Scientist: The target is an Asp23/Gls24 family envelope stress response protein from Coriobacteriia, possibly just one domain of it: MEEKLNVDGLTIAPGVVETILSLAISQIDGVAIIGAPRMSEGVISAFNKRHASQGIIVTAEEEKITVEVHVQVYYGFRLPEVAAQIRSTTADALKSQVGVDVAAVNVFIDAIQFME

The starting design is a 64-residue minibinder: SEDFTEEELERILARIGKEFLYVLLGDEEAYASFSEEDKKLFERVISFMKKHKLTLIIRIKIPN

Predicted complex (target, then binder):
């Protein structure tokens, strides 16, 4: 059973927000891959796999929206600056394209890719 | 730069691992605090990782 986002009387289909955010965040300089690795948690992981495989988890509690973002980044970028851009991009996309304010964006750097 | 064996790389990362991570996160003061020997070692490790196009798994939450 999927949880719907309902803030200010707006109901949004599951997965739409994650797709909007994934597209926007993927364009940030330094972001290589959006995605949380791993699959070894068994049945419970399969139950949540839809959102974890996208690397973006959106939750709504007490009319507050929290977003978790998991990314792999390229070496050579200042990671706090990349995270700040992820946060601002996330907040801006939710406000402009969904019409909601975000209470927190939690950014996780899962890997650094060493490329040319 | 020279290639490292897996054992050599592990020993190097254990020696400078905490400060290495801080530098990767953008902490310029951490890099400046390295001895010249450790700066050279760091640059050799970075060059090695780039040469072999490695991916380092770190899984760190960036503070708000």
């Amino acid at each position: 059973m999927e949880e719907k986002l309902n803030v200010d009387g707006l109901t949004i289909a599951p997965g739409v927000v994650e797709t909007i955010l994934s597209l926007a965040i993927s364009q940030i300089d330094g972001v290589a891959i959006i995605g949380a690795p791993r699959m070894s948690e068994g049945v419970i992981s399969a139950f949540n796999k839809r959102h974890a495989s996208q690397g973006i988890i959106v939750t709504a509690e007490e009319e507050k929206i929290t977003v978790e973002v998991h990314v792999q980044v390229y070496y050579g970028f200042r990671l706090p600056e990349v995270a700040a851009q992820i946060r601002s991009t996330t907040a801006d996309a939710l406000k402009s394209q969904v019409g909601v304010d975000v209470a927190a964006v939690n950014v996780f750097i899962d890997a650094i890719q060493f490329m040319e | 730069s020279e290639d490292f064996t897996e054992e050599e790389l592990e020993r190097i990362l254990a020696r400078i691992g905490k400060e290495f991570l801080y530098v990767l996160l953008g902490d310029e003061e951490a890099y400046a605090s390295f001895s010249e020997e450790d700066k050279k070692l760091f640059e050799r490790v970075i060059s090695f990782m780039k040469k072999h196009k490695l991916t380092l798994i770190i899984r760190i939450k960036i503070p708000n």

Where do they meet?

Colleague: The binder's residues 54 to 62 run along the target's stretch from Val107 to Phe114, pairing through backbone hydrogen bonds. Its first and third helices cover target Tyr75, Leu79, Ile112 and Phe114, and its Glu28 forms a salt bridge with target Arg78. All structures and binding changes here are computed from modelled interfaces rather than measured.

Scientist: What does Ala14Glu/Phe20Met/Ile46Val do to the binder?

Colleague: Ile46, in the third helix, rests on target Tyr75 and Phe114, while the other two, in the first helix, make no steady contact. Predicted affinity increases, and this becomes the working design. Val46 keeps both partners, binder Leu24 reaches target Leu79, and binder Lys50 reaches target Met115. The helices may settle better, but no single substitution can be credited.

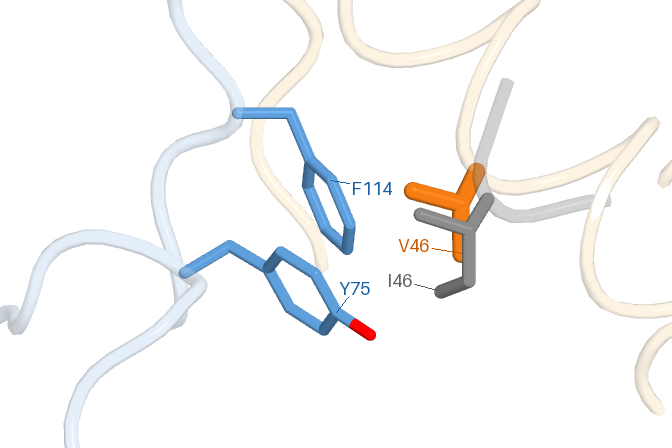
Ile46Val beside target Tyr75 and Phe114, with the old side chain gray, the new one orange and target residues blue. The close-ups each come from a single predicted structure, whose polar contacts are dashed; some don't hold up in repeat predictions, and the text doesn't count them.

Scientist: How about Phe42Tyr/Leu56Ile/Ile58Ala/Ile60Val?

Colleague: Phe42 grazes target Tyr75. The others pair with the target's backbone, with Leu56 also against Phe114 and Ile58 against Ile109 and Ile112. The variant is predicted to weaken binding greatly. Tyr42 gains a hydrogen bond to Tyr75, but Ala58 no longer reaches Ile112, and binder Val46 and Lys50 leave Phe114. Lost hydrophobic packing probably outweighs the new bond.

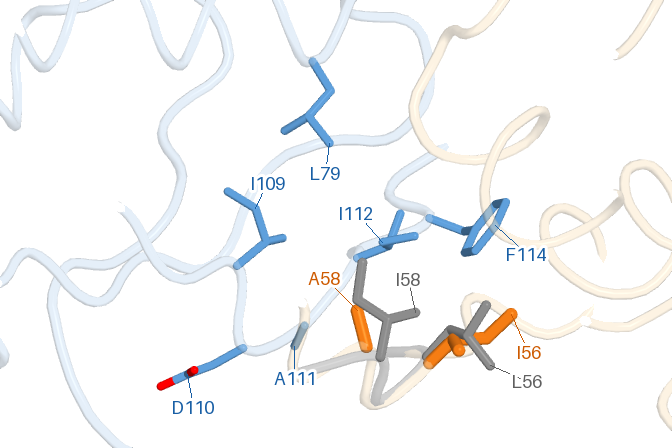
Ile58Ala and Leu56Ile near target Ile109, Ile112 and Phe114.

Scientist: And Ile62Arg alone?

Colleague: Ile62, near the binder's C-terminus, sits against target Ala83 and Ile109 and pairs with the backbone of Val107. Predicted affinity decreases sharply, and no reliable pose emerges. A long, charged side chain likely suits this hydrophobic spot poorly, especially with target Arg87 nearby.

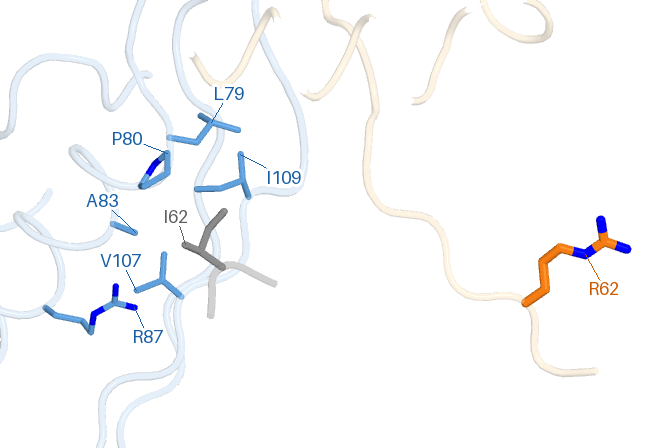
Ile62Arg laid onto the earlier design's pose, among target Ala83, Arg87, Val107 and Ile109.

Scientist: What happens with Leu54Phe?

Colleague: Leu54, in the loop before the binder's strand, bonds backbone to backbone with target Phe114. The substitution is expected to hurt. That bond survives, but the ring finds no target partner and binder Leu24 slips off target Leu79, so the bulk may disturb the binder's own packing.

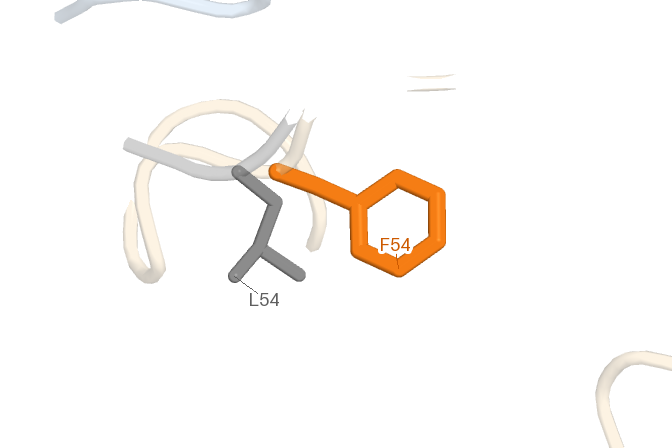
Leu54Phe, with no target residue close enough to draw.

Scientist: Take Gly26Thr/Val46Phe/Ile60Thr/Lys61Tyr.

Colleague: Gly26 brushes target Arg78, Val46 lies on Tyr75 and Phe114, Ile60 pairs with Ile109, and Lys61 leans on Asn106 and Phe108. The combination is computed to be unfavorable. Thr26 adds a backbone hydrogen bond to Arg78 and meets Leu79 and Pro80, and the other three keep their partners. However, binder Leu24 loses target Leu79 and Ile112, perhaps because added bulk shifts the helices.

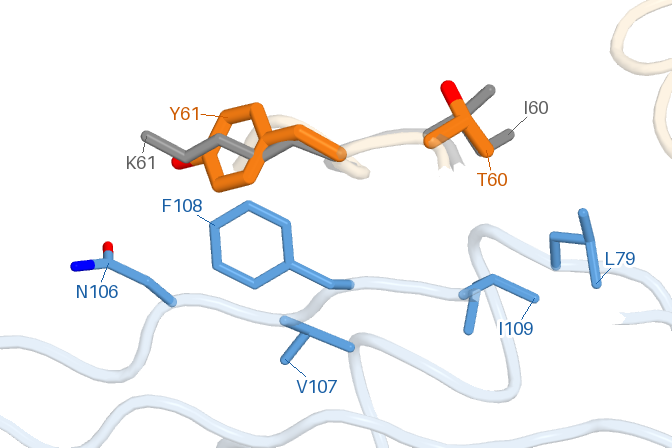
Lys61Tyr and Ile60Thr along target Asn106, Phe108 and Ile109.

Scientist: What about Met49Leu?

Colleague: Met49 reaches from the third helix to target Phe114. With leucine there, predicted affinity decreases. It still touches Phe114, and binder Leu24 and Ile58 pick up contacts, but Leu24 loses target Leu79 and binder Lys50 loses target Met115. Flexible, unbranched methionine may fit beside the ring better.

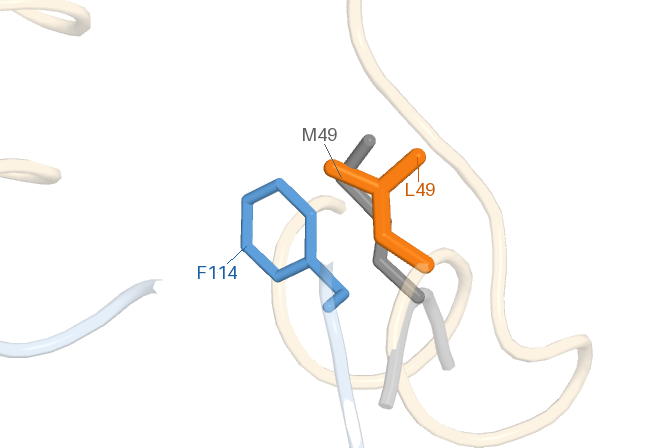
Met49Leu next to target Phe114.

Scientist: How does Leu25Glu/Gly26Phe/Leu54Ser/Ile57Leu fare?

Colleague: Leu25 rests on target Pro80, Gly26 skims Arg78, Leu54 pairs with Phe114, and Ile57 touches Pro37. Together the substitutions are predicted to weaken binding. Glu25 hydrogen-bonds to the backbone of Arg78 and Leu79, Phe26 takes over Pro80, and the other two keep their contacts. Those contacts don't explain the result, though partly burying a charge could be costly.

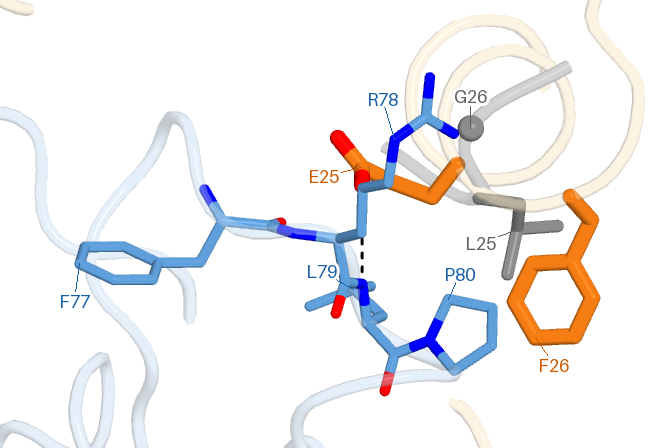
Leu25Glu and Gly26Phe by target Arg78, Leu79 and Pro80.

Scientist: Consider Val23Ile/Lys50Ser/Arg59Lys/Ile62Val.

Colleague: Val23 grazes target Tyr75, and Lys50 lies across Tyr75, Phe114 and Met115. Arg59 leans on Asp110, and Ile62 on Ala83 and Ile109. This set is expected to hurt. Val62 keeps its packing and adds a backbone bond to Arg87, but Ile23 loses its light touch, Ser50 hardly reaches the target, and Lys59 retains only backbone bonds. The shorter side chains at 50 and 59 plausibly cover too little surface.

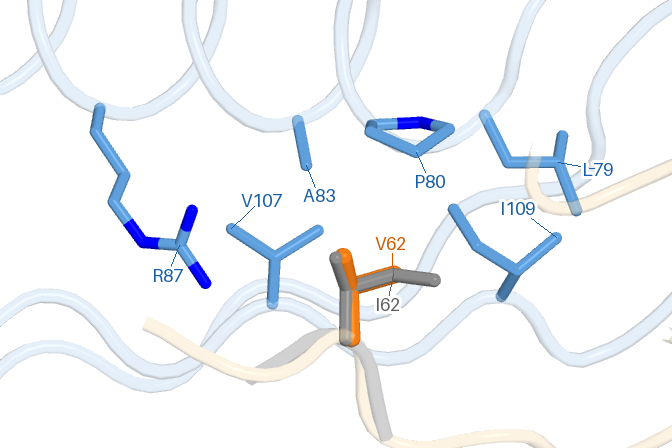
Ile62Val among target Ala83, Arg87, Val107 and Ile109.

Scientist: And Ile62Trp?

Colleague: That again replaces the isoleucine against target Ala83 and Ile109. It is computed to be strongly unfavorable. Tryptophan spreads over Leu79, Pro80, Ala83 and Val107 but loses Ile109, while binder Val46 and Leu56 come off target Phe114. The ring seems too large to fit without displacing the rest of the binder.

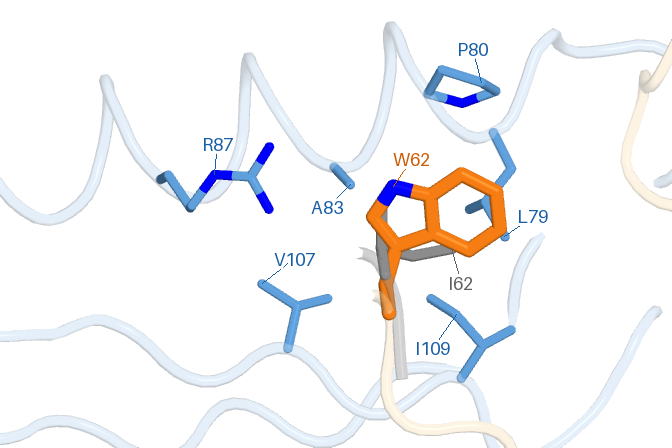
Ile62Trp amid target Leu79, Pro80, Ala83 and Ile109.

Scientist: What does Ile12Ala do?

Colleague: Ile12, in the first helix, has no lasting contact with the target. The substitution is predicted to strengthen binding, and it joins the working design. Ala12 makes no contact either, but binder Met20 now meets target Phe114, while binder Arg59 stops leaning on target Asp110. The effect is presumably indirect, since alanine favors helices and may let this one sit differently.

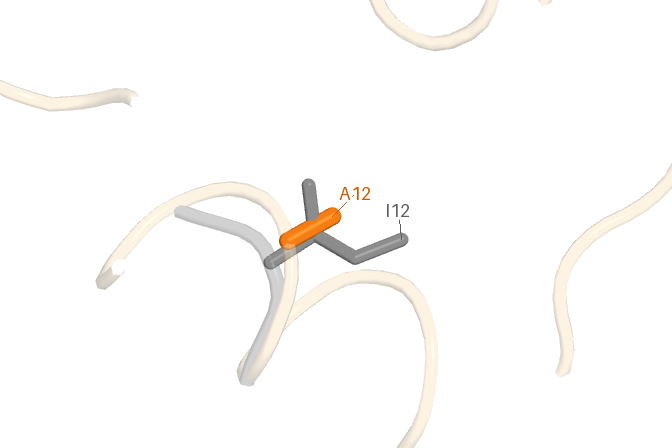
Ile12Ala, with no target residue near enough to show.

Scientist: How about Tyr22Ala/Lys53Gly/Ile58Met/Lys61Gln?

Colleague: Tyr22 has no steady partner. Lys53 touches target Met115, Ile58 covers Ile109, Ala111 and Ile112, and Lys61 meets Asn106 and Phe108. Predicted affinity increases, so all four enter the working design. Gly53 only grazes Phe114, Met58 keeps Ala111 and Ile112, Gln61 keeps Phe108, and binder Leu56 comes off Phe114. The thinner contacts don't explain the gain. Glycine might ease the turn into the strand, but no variant isolates it.

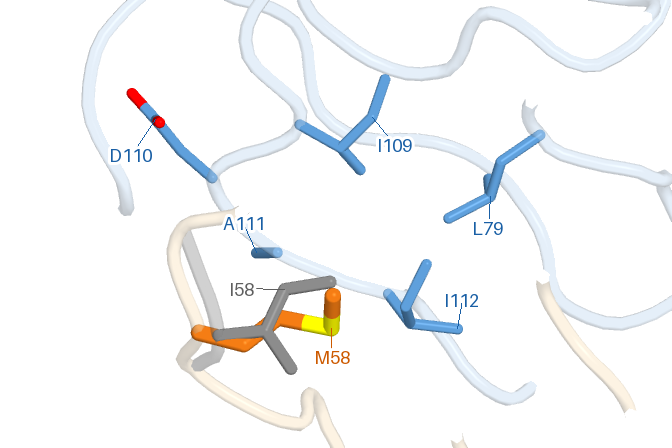
Ile58Met near target Ile109, Ala111 and Ile112.

Scientist: And Glu10Lys?

Colleague: Glu10 sits in the first helix without a steady target contact. Predicted affinity stays about the same, so the substitution isn't kept. Lysine finds no partner either, which probably makes the charge here unimportant.

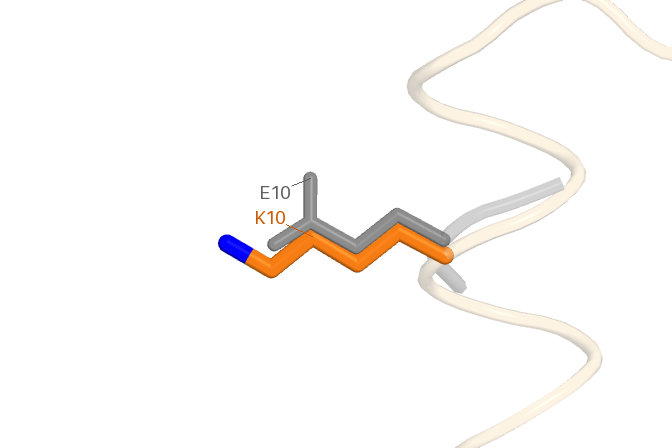
Glu10Lys, with no target residue in drawing range.

Scientist: What comes of Leu24Ile/Lys51Met/Leu56Trp/Arg59Trp?

Colleague: Leu24 nestles among target Tyr75, Leu79 and Ile112 and bonds to Leu79's backbone. Lys51 skims Glu116, and Leu56 pairs with Ile112. Arg59 now lies on Phe108 and forms a salt bridge with Asp110. The variant is expected to hurt badly. The first three positions keep their contacts, but Trp59 merely rests on Asp110. Losing the salt bridge and the Phe108 contact likely contributes.

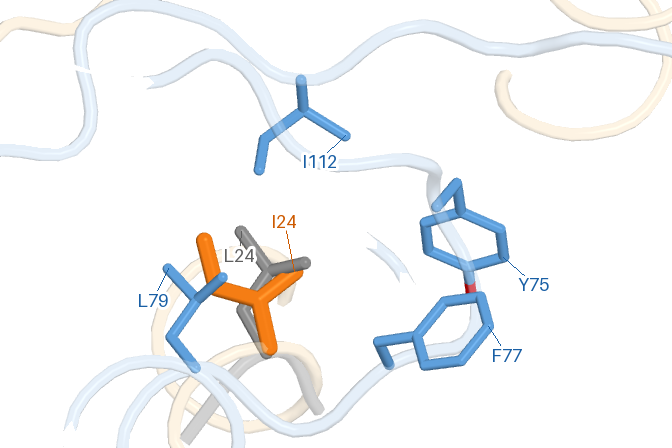
Leu24Ile among target Tyr75, Phe77, Leu79 and Ile112.

Scientist: Does Phe34His matter?

Colleague: Phe34 lies in a binder loop with no regular target contact. The change is computed to be roughly neutral, and the working design keeps phenylalanine. Histidine also stays off the target, so either ring seems tolerated.

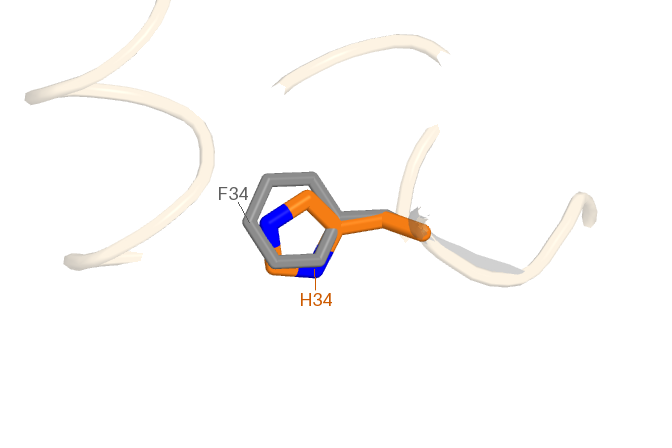
Phe34His, with no target residue close enough to appear.

Scientist: What about Leu24Ile/Lys50Tyr/Arg59Leu?

Colleague: Leu24 sits among target Tyr75, Leu79 and Ile112, Lys50 spans Tyr75, Phe114 and Met115, and Arg59 holds Phe108 and Asp110. Predicted affinity decreases steeply. Ile24 and Tyr50 keep the same partners, while Leu59 loses Phe108 and cannot form the salt bridge. That again points to arginine, but both variants also carry Ile24, whose branching close to the backbone may suit the helix poorly.

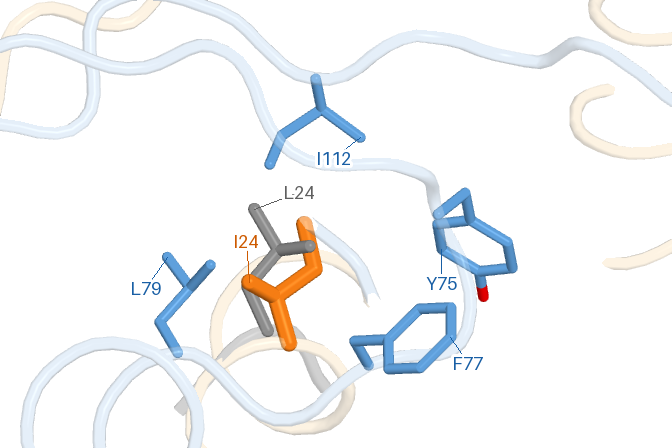
Leu24Ile beside target Tyr75, Leu79 and Ile112.

Scientist: And Thr55Asn/Ile57Phe/Met58Tyr?

Colleague: Thr55, in the binder's strand, lightly touches target Gln72 and Ala111 through Gln113. Ile57 meets Pro37, and Met58 covers Ala111 and Ile112. These substitutions are computed to be unfavorable. Asn55 settles on Gln113, Phe57 trades Pro37 for Ala111, and Tyr58 keeps only its backbone bond to Asp110. As with alanine at 58, losing Ile112 may be part of the cost.

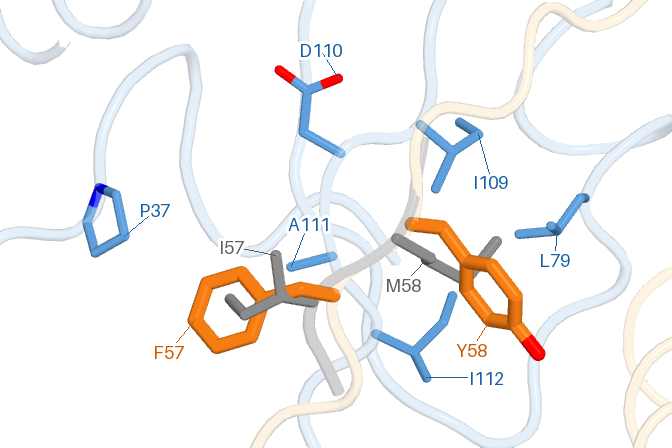
Met58Tyr and Ile57Phe near target Pro37, Ala111 and Ile112.

Scientist: How does Ser47Lys do?

Colleague: Ser47, in the third helix, has no steady partner on the target. Predicted binding is essentially unchanged, and serine stays. Lysine makes no contact either, probably because the position faces away from the site.

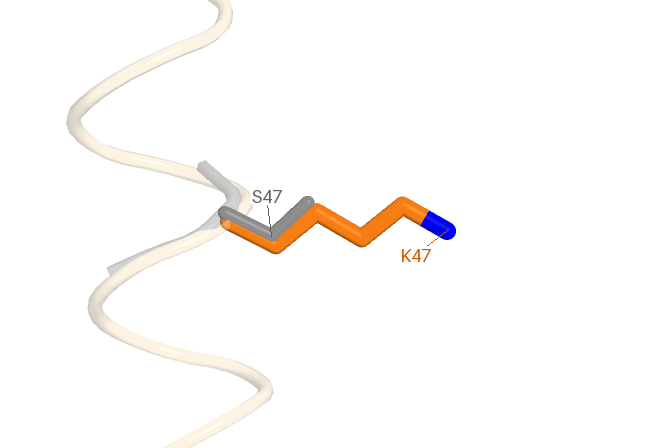
Ser47Lys, with no target residue near enough to draw.

Scientist: Take Leu25Asp/Met49Ile/Lys50Glu/Asn64Ile.

Colleague: Leu25 touches target Pro80, Met49 touches Phe114, Lys50 spans Tyr75, Phe114 and Met115, and Asn64 hydrogen-bonds to Arg87. The variant is predicted to weaken binding severely. There is no dependable pose from which to read contacts. Acids beside hydrophobic surfaces and the loss of asparagine's polar side chain are plausible causes, but they can't be separated.

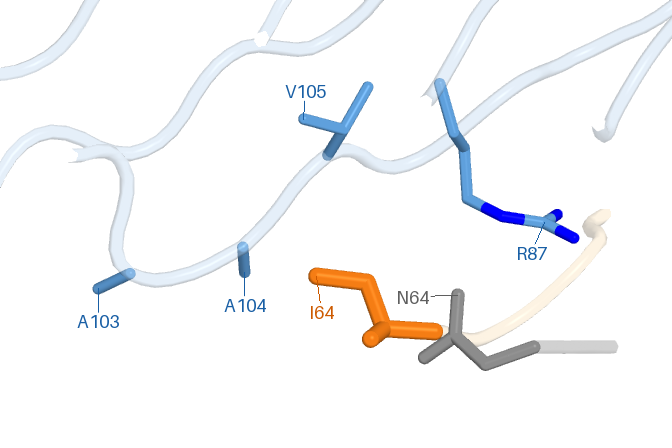
Asn64Ile near target Arg87, Ala104 and Val105.

Scientist: What happens with Met20Ile/Leu24Phe/Glu28Ser?

Colleague: Met20 rests on target Phe114, Leu24 sits among Tyr75, Leu79 and Ile112, and Glu28, in the second helix, forms the salt bridge with Arg78. This is expected to hurt a great deal. Phe24 keeps its partners, but Ile20 and Ser28 lose theirs, and binder Lys50 leaves target Met115. The missing salt bridge and reduced cover on Phe114 probably both count.

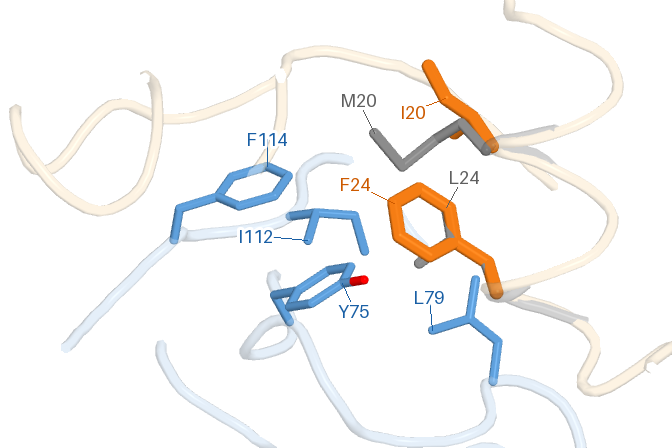
Leu24Phe and Met20Ile by target Tyr75, Leu79, Ile112 and Phe114.

Scientist: Which design comes out best overall?

Colleague: The working design carrying Ile12Ala/Ala14Glu/Phe20Met/Tyr22Ala/Ile46Val/Lys53Gly/Ile58Met/Lys61Gln. Its interface is modelled with confidence, and its predicted binding is far stronger than the starting design's.

Its sequence is: SEDFTEEELERALERIGKEMLAVLLGDEEAYASFSEEDKKLFERVVSFMKKHGLTLIMRIQIPN

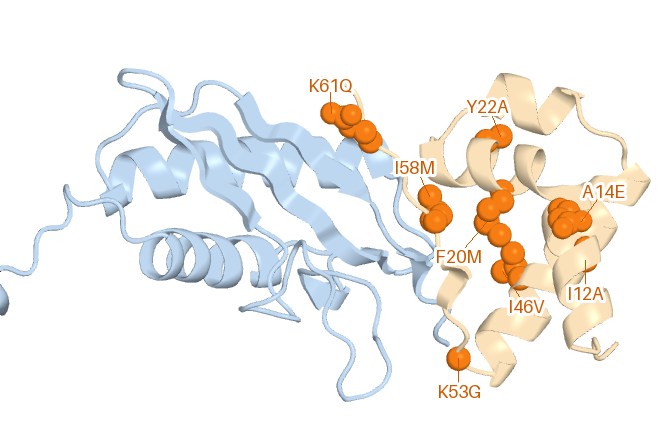
The whole final complex, with the target pale blue, the binder pale orange and side chains that differ from the start as orange spheres.

Scientist: So what does this target want from a binder?

Colleague: The predictions favor backbone pairing along target Val107 to Phe114, backed by well-fitted hydrophobic side chains. On the binder, that means Leu24 among target Tyr75, Leu79 and Ile112, with Met20, Val46, Met49 and the long chain of Lys50 around target Phe114. Position 58 appears to need a side chain that reaches target Ile112, as methionine and isoleucine do, and position 62 suits isoleucine against target Ala83 and Ile109. At the edges, the favored design pairs binder Glu28 with target Arg78, Arg59 with target Asp110, and Asn64 with target Arg87.

The clearest things to avoid, from single substitutions, are arginine or tryptophan at 62, phenylalanine at 54 and leucine at 49. Replacing Leu24, Lys50 or Arg59, removing Glu28, or putting an acid at 25 also goes with weaker predicted binding, though only in combination with other changes. Positions 10, 34 and 47 tolerate the substitutions tried, while alanine at 12 is expected to help without touching the target. Extra hydrogen bonds or larger rings are not favored when they come at the expense of the existing hydrophobic fit.